Client: The target is a bacterial anti-sigma factor antagonist: MNGMTLDTKDVNGGTVISMGGRVMFEGDAHVFRQKLEELLAAGKEWFVLDLSGVIAMSSTGLGILIAAHRTVRDQGRSFKLAELSEKVRSILIITRLDSVFEVYDNADEAAEAAKEGQS

The starting design is a 66-residue minibinder: SPPSLEDAFRKWDKRLILRAAIEAIREYLRKNPDSKDKEFREELRELAEDLEEMLEEEEREEERRQ

Here is the predicted structure of the unmutated complex.
């Protein structure tokens, strides 16, 4: 099964979550939610989702982004996207979700912004 | 981006967010019938259909929780 992959890297009070592969199955959403809840419980204050390894973005993937945004914002913490392919970025623009998510060209830039804008 | 989408995030209404995204995809496809990326357009149609299924599942899940 070539599904979603997640790797995390702790960075000074926050986390960069690297997502890759095909995000197509409901199990992928569950895995991501569990990881996010673990990081929130560990006290992480900001999250950057690095999408450079995402091969295909499906409705499951969009659902993950929408749910993650809500979960992090409800706790007053920061959630940012980075490393979007042209196709993924176009999908966000077409769905108008680009106006809701904070999108950066690269993960380092997003992490710097998250550190500065911590609320 | 429309204020209604931002309001949906603020109130957390996944169904409204999904419905808005579906409508935005359909509007894009209607306004851009001859874009040269036909493969991408087909992907958008499939995405909209999948989001509709997700919306229906979300509605069923909410009923089970009541």
């Amino acid at each position: 099964m070539n599904g979603m992959t997640l790797d995390t890297k702790d960075v000074n009070g926050g986390t960069v979550i690297s997502m890759g592969g095909r995000v197509m199955f409901e199990g992928d959403a569950h895995v991501f939610r569990q990881k996010l809840e673990e990081l929130l419980a560990a006290g992480k204050e900001w999250f950057v989702l690095d999408l450079s390894g995402v091969i295909a973005m499906s409705s499951t993937g969009l659902g993950i982004l929408i749910a993650a945004h809500r979960t992090v914002r409800d706790q007053g913490r920061s959630f940012k996207l980075a490393e979007l392919s042209e196709k993924v970025r176009s999908i966000l623009i077409i769905t108008r979700l680009d106006s809701v998510f904070e999108v950066y060209d690269n993960a380092d830039e997003a992490a710097e912004a998250a550190k500065e804008g911590q609320s | 981006s429309p204020p209604s989408l931002e309001d949906a995030f603020r109130k957390w209404d996944k169904r409204l967010i999904l419905r808005a995204a579906i409508e935005a995809i359909r509007e894009y496809l209607r306004k851009n019938p001859d874009s040269k990326d036909k493969e991408f357009r087909e992907e958008l149609r499939e995405l909209a259909e999948d989001l509709e299924e997700m919306l229906e599942e979300e509605e069923r899940e909410e009923e089970r929780r009541q």

How does it sit on the target?

Consultant: It uses two helices. On the first, Leu5, Phe9, Trp12 and Ile17 cover a patch around target Ile66, Leu97 and Val100. Further along, Ala21, Ala24, Ile25 and Tyr28 line target Ile94 to Arg96, and binder Glu27 forms a salt bridge with that arginine. The second helix runs from target Lys87 and Ile91 to Ser59. All structures and binding effects here are computed, so experiments might show something different.

Client: What does p.Met54Gln do?

Consultant: Predicted binding is weaker. Binder Met54, on the second helix, rests against target Ser59. Glutamine is similar in length but more polar, which may suit that contact less, though the candidate cannot be placed reliably enough to tell. The starting sequence remains the working design.

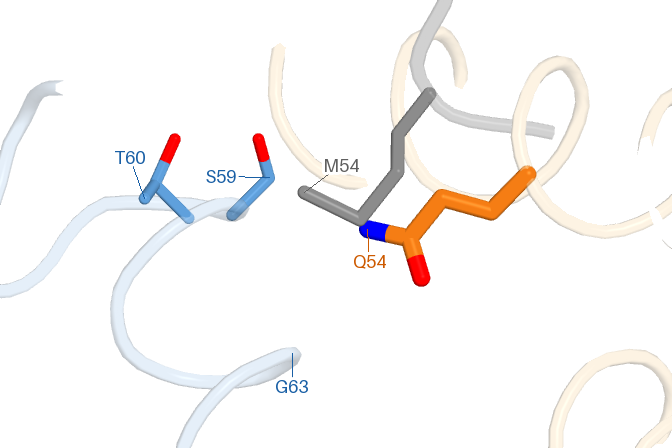
The p.Met54Gln site beside target Ser59, Thr60 and Gly63, with the old side chain gray, the new one orange and target residues blue. Only one of the repeated predictions is pictured each time, with dashes for its possible hydrogen bonds; only those that persist from model to model count as bonds in the text.

Client: And p.Phe9Thr + p.Glu27Ala + p.Leu44Tyr?

Consultant: That set is computed to be unfavorable and is dropped. It removes a ring from target Ile66, His69, Leu97 and Val100, takes away the charge paired with Arg96, and enlarges the residue against Ile94. Any of these could matter, and the new arrangement is uncertain.

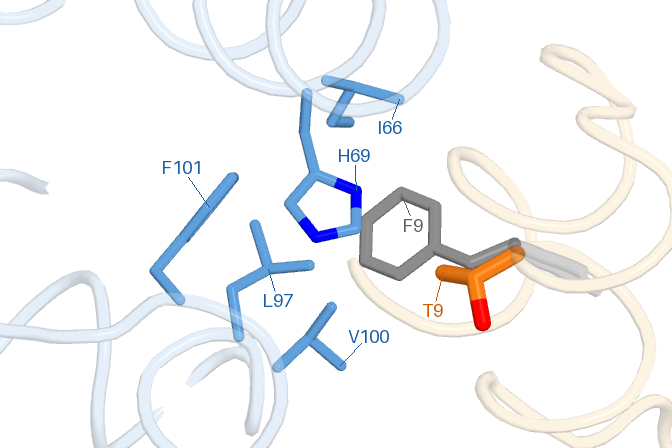
The p.Phe9Thr variant laid onto the earlier pose, near target Ile66, His69, Leu97 and Val100.

Client: How about p.Tyr28Lys + p.Leu47His?

Consultant: The modelled interaction gets weaker, so neither is kept. Binder Tyr28 lies against target Ile94, and binder Leu47 against target Ser58, Ser59 and Leu62. More polar side chains plausibly suit these partly greasy surfaces less well, but there is no dependable structure to confirm it.

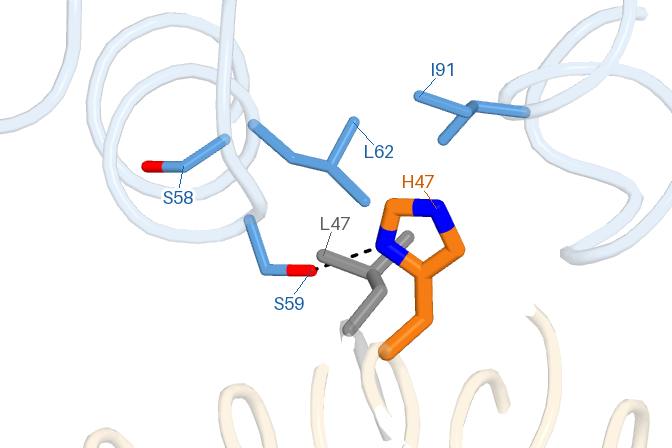
The p.Leu47His site with target Ser58, Ser59, Leu62 and Ile91.

Client: What happens with p.Ser1Pro?

Consultant: Predicted binding is about the same, and serine stays. Neither residue at this end of the binder holds a contact with the target. Binder Glu27 loses its salt bridge to target Arg96, a distant change that the local contacts do not explain.

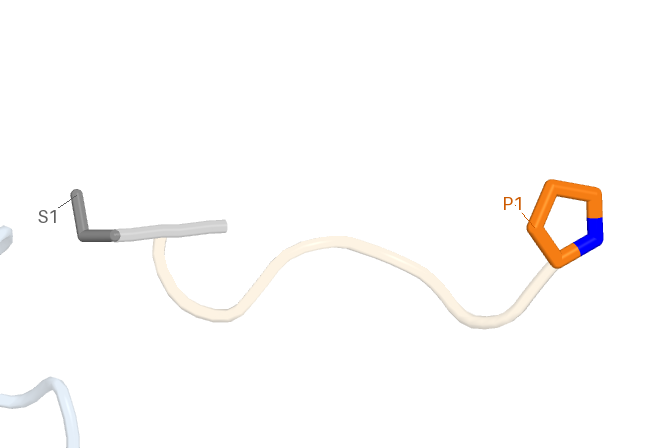
The p.Ser1Pro site, with the old binder laid onto the new pose and no target residue close enough to draw.

Client: What about p.Lys11Asn + p.Ala24Val + p.Glu27Leu?

Consultant: Predicted binding is weaker, and the candidate is set aside. Binder Lys11 only grazes target Arg70, while Ala24 sits against target Thr95 and Arg96. Branched valine may crowd that spot, and leucine cannot replace Glu27's salt bridge. With no trustworthy placement, both remain guesses.

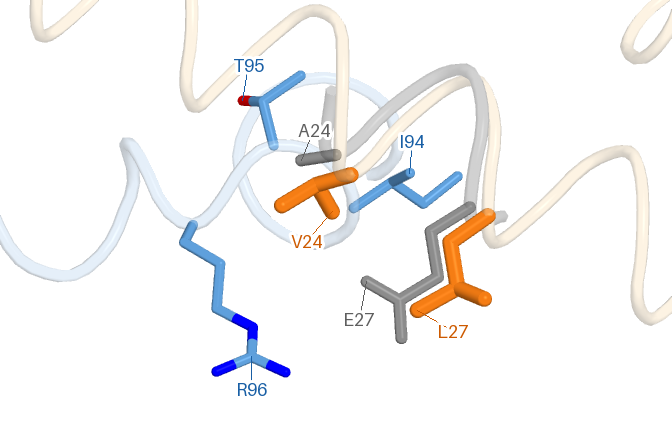
Mutations p.Ala24Val + p.Glu27Leu beside target Ile94, Thr95 and Arg96.

Client: And p.Leu47Met?

Consultant: The modelled interaction gets stronger, making this the working design. Methionine keeps leucine's contacts with target Ser58, Ser59 and Leu62 and also reaches Ile91. Nearby, binder Asp50 gains a hydrogen bond to target Ser59. A longer, flexible, nonpolar side chain seems to fill this space better.

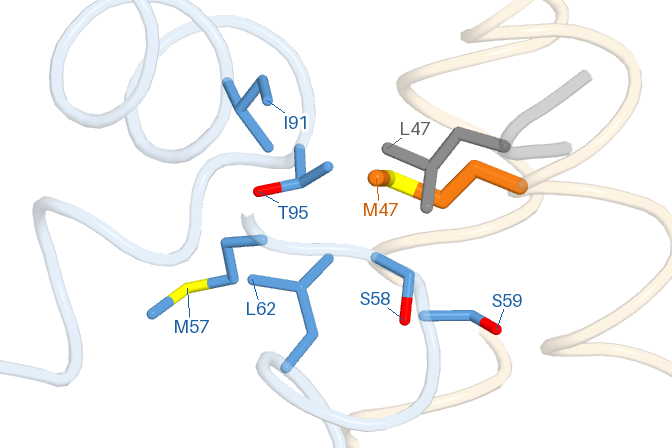
The p.Leu47Met site among target Ser58, Ser59, Leu62 and Ile91.

Client: How does p.Arg10Leu + p.Ala24Val fare?

Consultant: Predicted binding is far weaker, and the pair is discarded. Binder Arg10 only brushes target Arg73, whereas Ala24 lies directly against target Thr95 and Arg96. Suspicion again falls on valine's bulk, but it never appears alone, and this candidate's position on the target is unresolved.

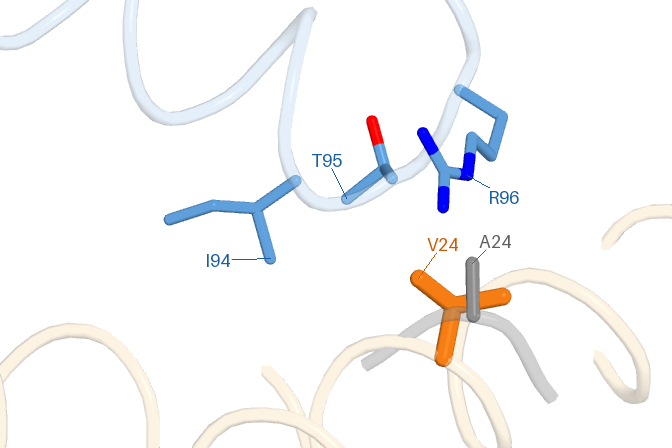
The p.Ala24Val site facing target Ile94, Thr95 and Arg96.

Client: What about p.Lys11Ala + p.Lys14Thr + p.Ala21Ser?

Consultant: Together they are computed to be favorable, and all are carried forward. Binder Thr14 hydrogen-bonds to target Arg70, which the lysine hardly reaches. Ser21 sits more snugly against target Thr95 than alanine does and hydrogen-bonds to its backbone. Position 11 has no lasting contact either way. The small hydroxyl side chains may outweigh lost contacts between binder Phe9 and target Val100 and between binder Leu51 and target Ser59, especially as binder Ile17 now meets Val100. No single mutation can take the credit.

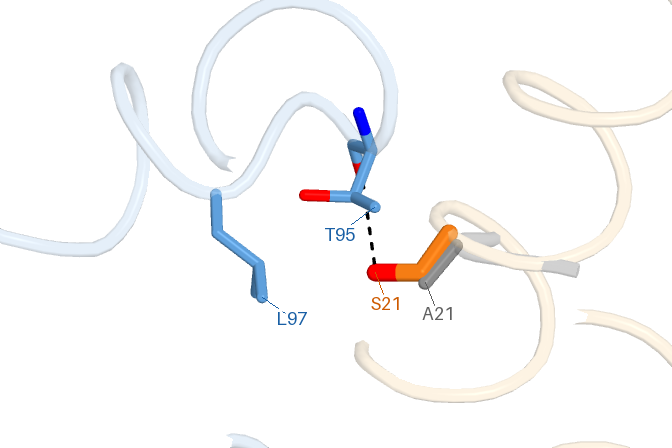
The p.Ala21Ser site with target Thr95 and Leu97.

Client: What does p.Arg10Tyr do?

Consultant: The modelled interaction is essentially unchanged, so arginine stays. In the working design, binder Arg10 now lies against target Arg70 and forms a salt bridge with Asp74. Tyrosine keeps neither contact, which suggests that this bridge contributes little overall.

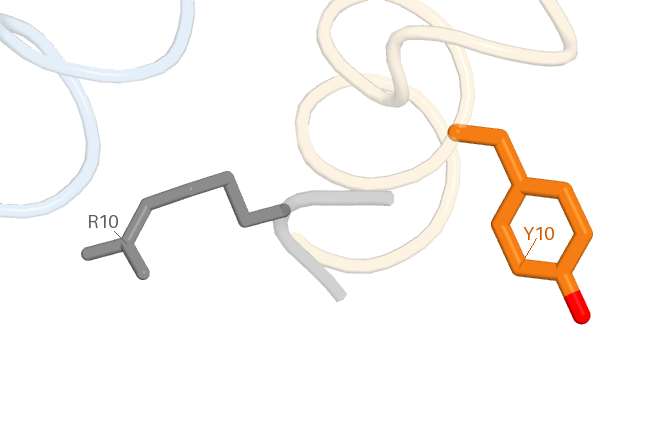
The p.Arg10Tyr site, with the old binder laid onto the new pose and no target residue near enough to show.

Client: And p.Ala24Gly?

Consultant: Predicted binding is stronger, and glycine joins the working design. Alanine's contact with target Thr95 and Arg96 gives way to a light touch on Ile94 and Arg96, while binder Glu23 settles against Arg96. Glycine usually costs a helix some stability, but losing the methyl group may let neighboring residues fit the target better.

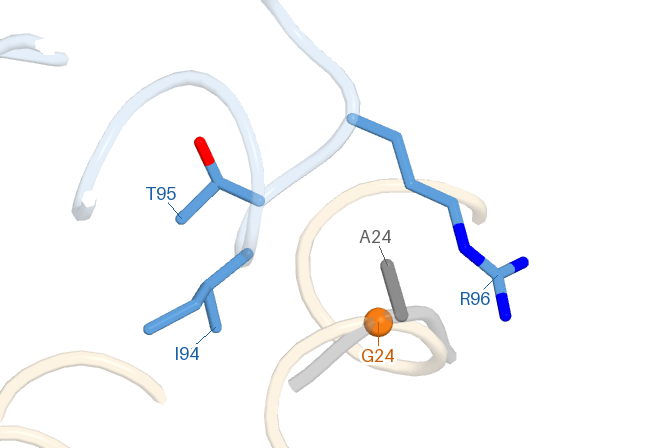
The p.Ala24Gly site opposite target Ile94, Thr95 and Arg96.

Client: How about p.Ala11Glu + p.Met47Pro + p.Arg65Trp?

Consultant: The modelled interaction gets far weaker, and none is retained. Binder Ala11 only skims target Arg70, and Arg65 has no persistent contact. Proline is the likeliest cause, since it disrupts helices and replaces the methionine reaching target Leu62 and Ile91. That is an inference, as no reliable pose emerges.

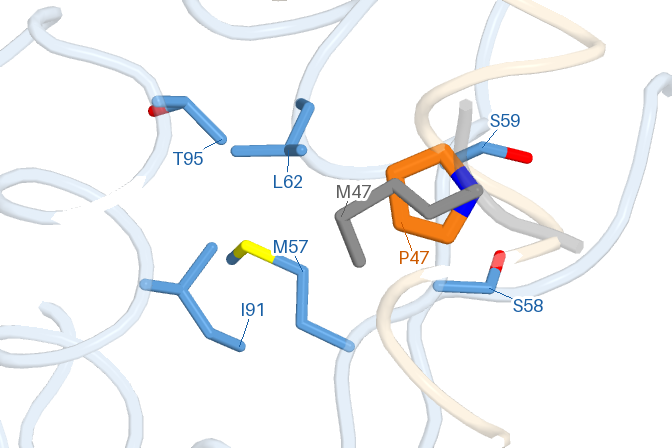
The p.Met47Pro site near target Ser58, Ser59, Leu62 and Ile91.

Client: What happens with p.Arg10Leu + p.Asp13Ser + p.Glu27Leu?

Consultant: Predicted binding hardly moves, and the working design stands. The mutations remove salt bridges to target Asp74, Arg73 and Arg96, respectively, and binder Glu23 also leaves Arg96. New hydrogen bonds involving backbone atoms link binder Leu10 with target His69 and binder Trp12 with target Arg73, perhaps compensating.

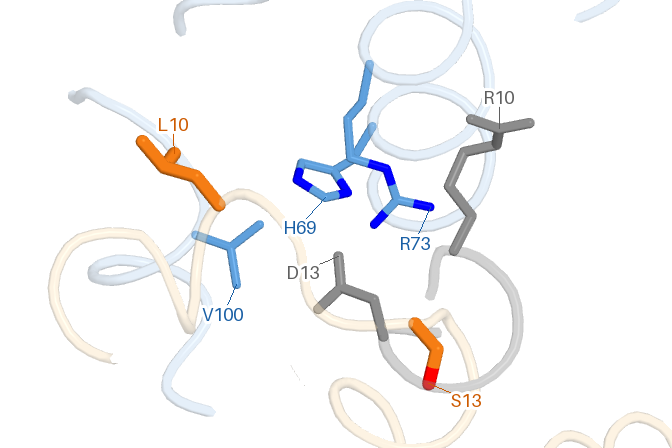
Mutations p.Arg10Leu + p.Asp13Ser, with the old binder laid onto the new pose, near target His69, Arg73 and Val100.

Client: And p.Thr14Glu?

Consultant: It is computed to be roughly neutral and is not adopted. Binder Thr14 by now has only glancing contact with target Ile66 and Arg70. Glutamate leans on Ile66 and forms a salt bridge with Arg70, but the cost of drawing a charge partly out of water may cancel the gain.

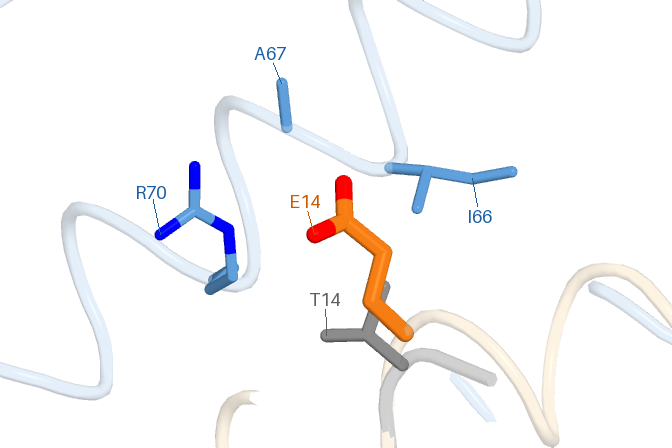
The p.Thr14Glu site with target Ile66, Ala67 and Arg70.

Client: What about p.Arg10Trp?

Consultant: Predicted binding stays about level, so arginine remains. Tryptophan trades the salt bridge with target Asp74 for a hydrogen bond to it, and lies against target Arg73. The exchange appears to be an even one.

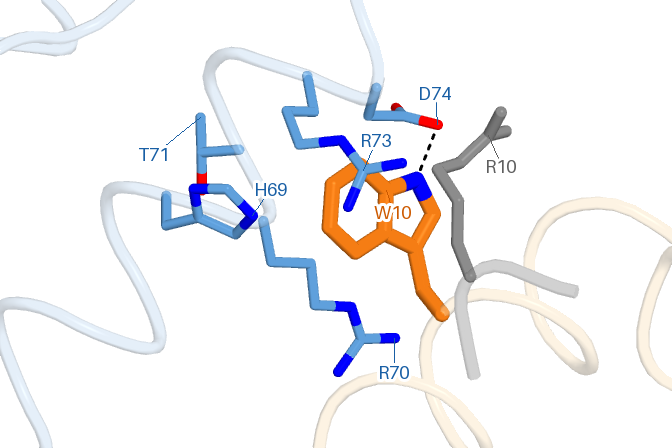
The p.Arg10Trp site beside target Arg70, Arg73 and Asp74.

Client: How does p.Arg10His + p.Gly24Arg + p.Met47Leu fare?

Consultant: It is computed to be strongly unfavorable and goes no further. Binder His10 loses target Asp74, and Leu47 keeps target Ser59 and Ile91 but loses Ser58 and Leu62. Binder Arg24 brings bulk and positive charge up against target Thr95 and Arg96. Around it, binder Ser21 loses its hydrogen bond, Glu23 its contact and Glu27 its salt bridge. Crowding and repulsion there seem likely, though the other mutations may contribute.

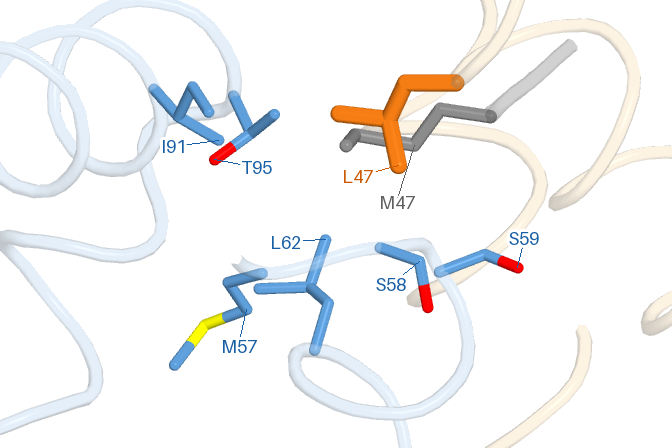
The p.Met47Leu site with target Ser58, Ser59, Leu62 and Ile91.

Client: And p.Asp13Thr + p.Ala20Asp + p.Arg65Trp?

Consultant: The modelled interaction is much the same, and nothing is carried forward. Binder Asp20 forms a salt bridge with target Arg96, which alanine only grazes, but Thr13 gives up the bridge to target Arg73. These may offset each other. Position 65 has no stable contact with either side chain.

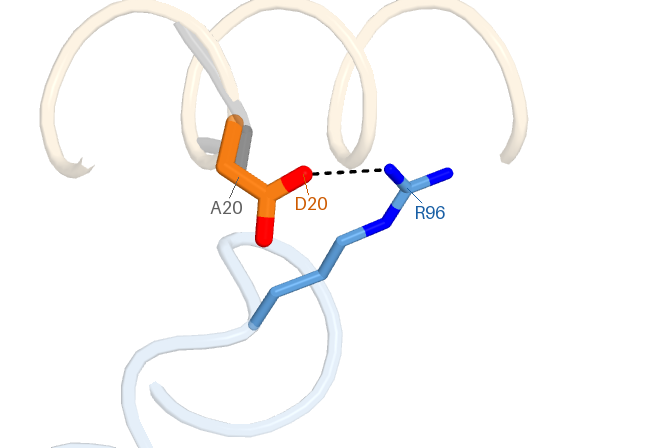
The p.Ala20Asp site next to target Arg96.

Client: What does p.Glu23Asp do?

Consultant: There is no real change in predicted binding, and glutamate stays. The shorter aspartate keeps the charge but scarcely reaches target Arg96, so close contact from binder position 23 seems dispensable.

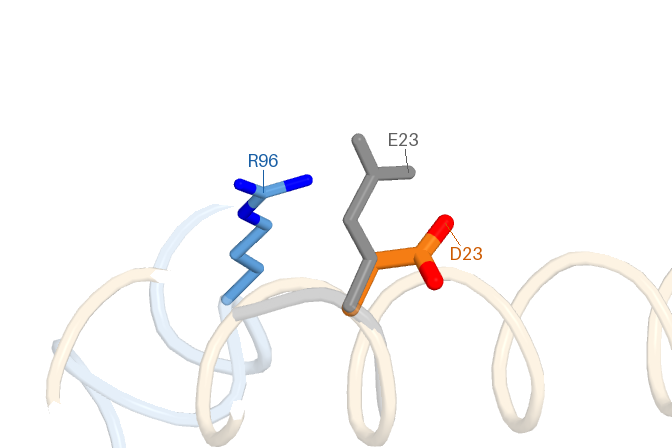
The p.Glu23Asp site alongside target Arg96.

Client: How about p.Arg10Leu + p.Asp13Glu?

Consultant: Predicted binding is stronger, and both enter the working design. Binder Leu10 rests against target Arg70 and Asp74 without arginine's salt bridge, while Glu13 preserves the bridge to target Arg73. Removing a positive charge near those arginines cannot be the whole explanation, since tyrosine and tryptophan do that without benefit. Leucine's shape, glutamate's reach or both may help, despite binder Asp7 now approaching the like-charged target Asp74.

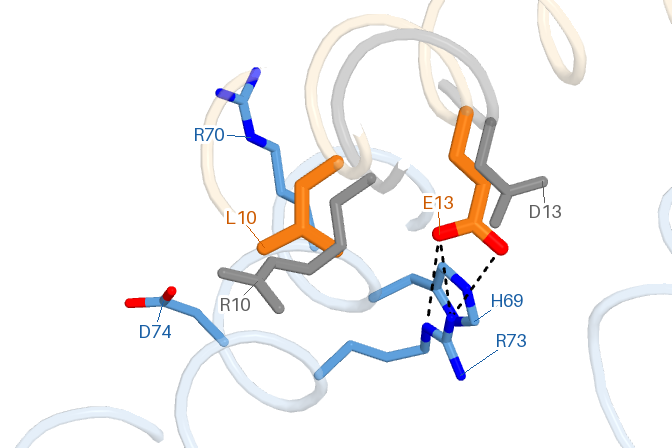
Mutations p.Arg10Leu + p.Asp13Glu with target His69, Arg70, Arg73 and Asp74.

Client: Which design comes out best overall?

Consultant: That one, with predicted binding far stronger than at the start. It carries p.Arg10Leu + p.Lys11Ala + p.Asp13Glu + p.Lys14Thr + p.Ala21Ser + p.Ala24Gly + p.Leu47Met.

Its sequence is: SPPSLEDAFLAWETRLILRASIEGIREYLRKNPDSKDKEFREELREMAEDLEEMLEEEEREEERRQ

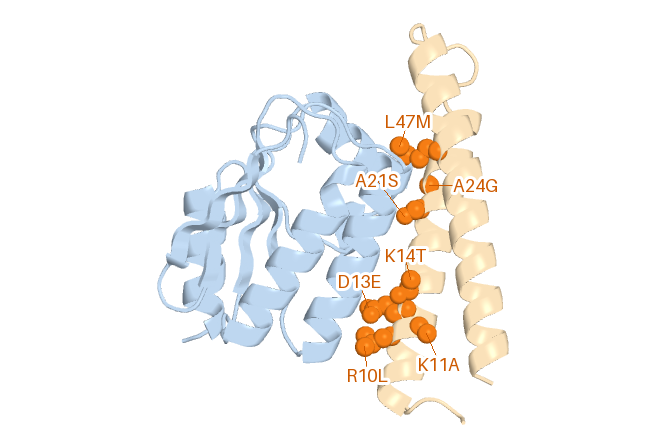
The whole final complex, with the target pale blue, the binder pale orange and side chains that differ from the start as orange spheres.

Client: So what does this target want from a binder?

Consultant: The predictions favor a largely nonpolar face, with binder Ile17 against target Ile66 and Val100, and binder Ile25, Tyr28, Phe40 and Leu44 around target Ile91, Ile94 and Thr95. The clearest preferences, each isolated by a single mutation, are flexible methionine at binder position 47 and tiny glycine at 24. Methionine also does better than glutamine at 54. Support for a small hydrogen-bond donor at 21, and for leucine at 10 with glutamate at 13, comes only from combinations.

Around that face, binder Glu13, Glu27, Glu43 and Glu58 pair with target Arg73, Arg96, Lys87 and Arg70, respectively, although an extra salt bridge does not reliably strengthen predicted binding. With the caution that these mutations come in groups, the predictions favor avoiding bulk or positive charge at binder position 24, proline or histidine at 47, and polar replacements for the aromatic residues that cover the target's nonpolar patches.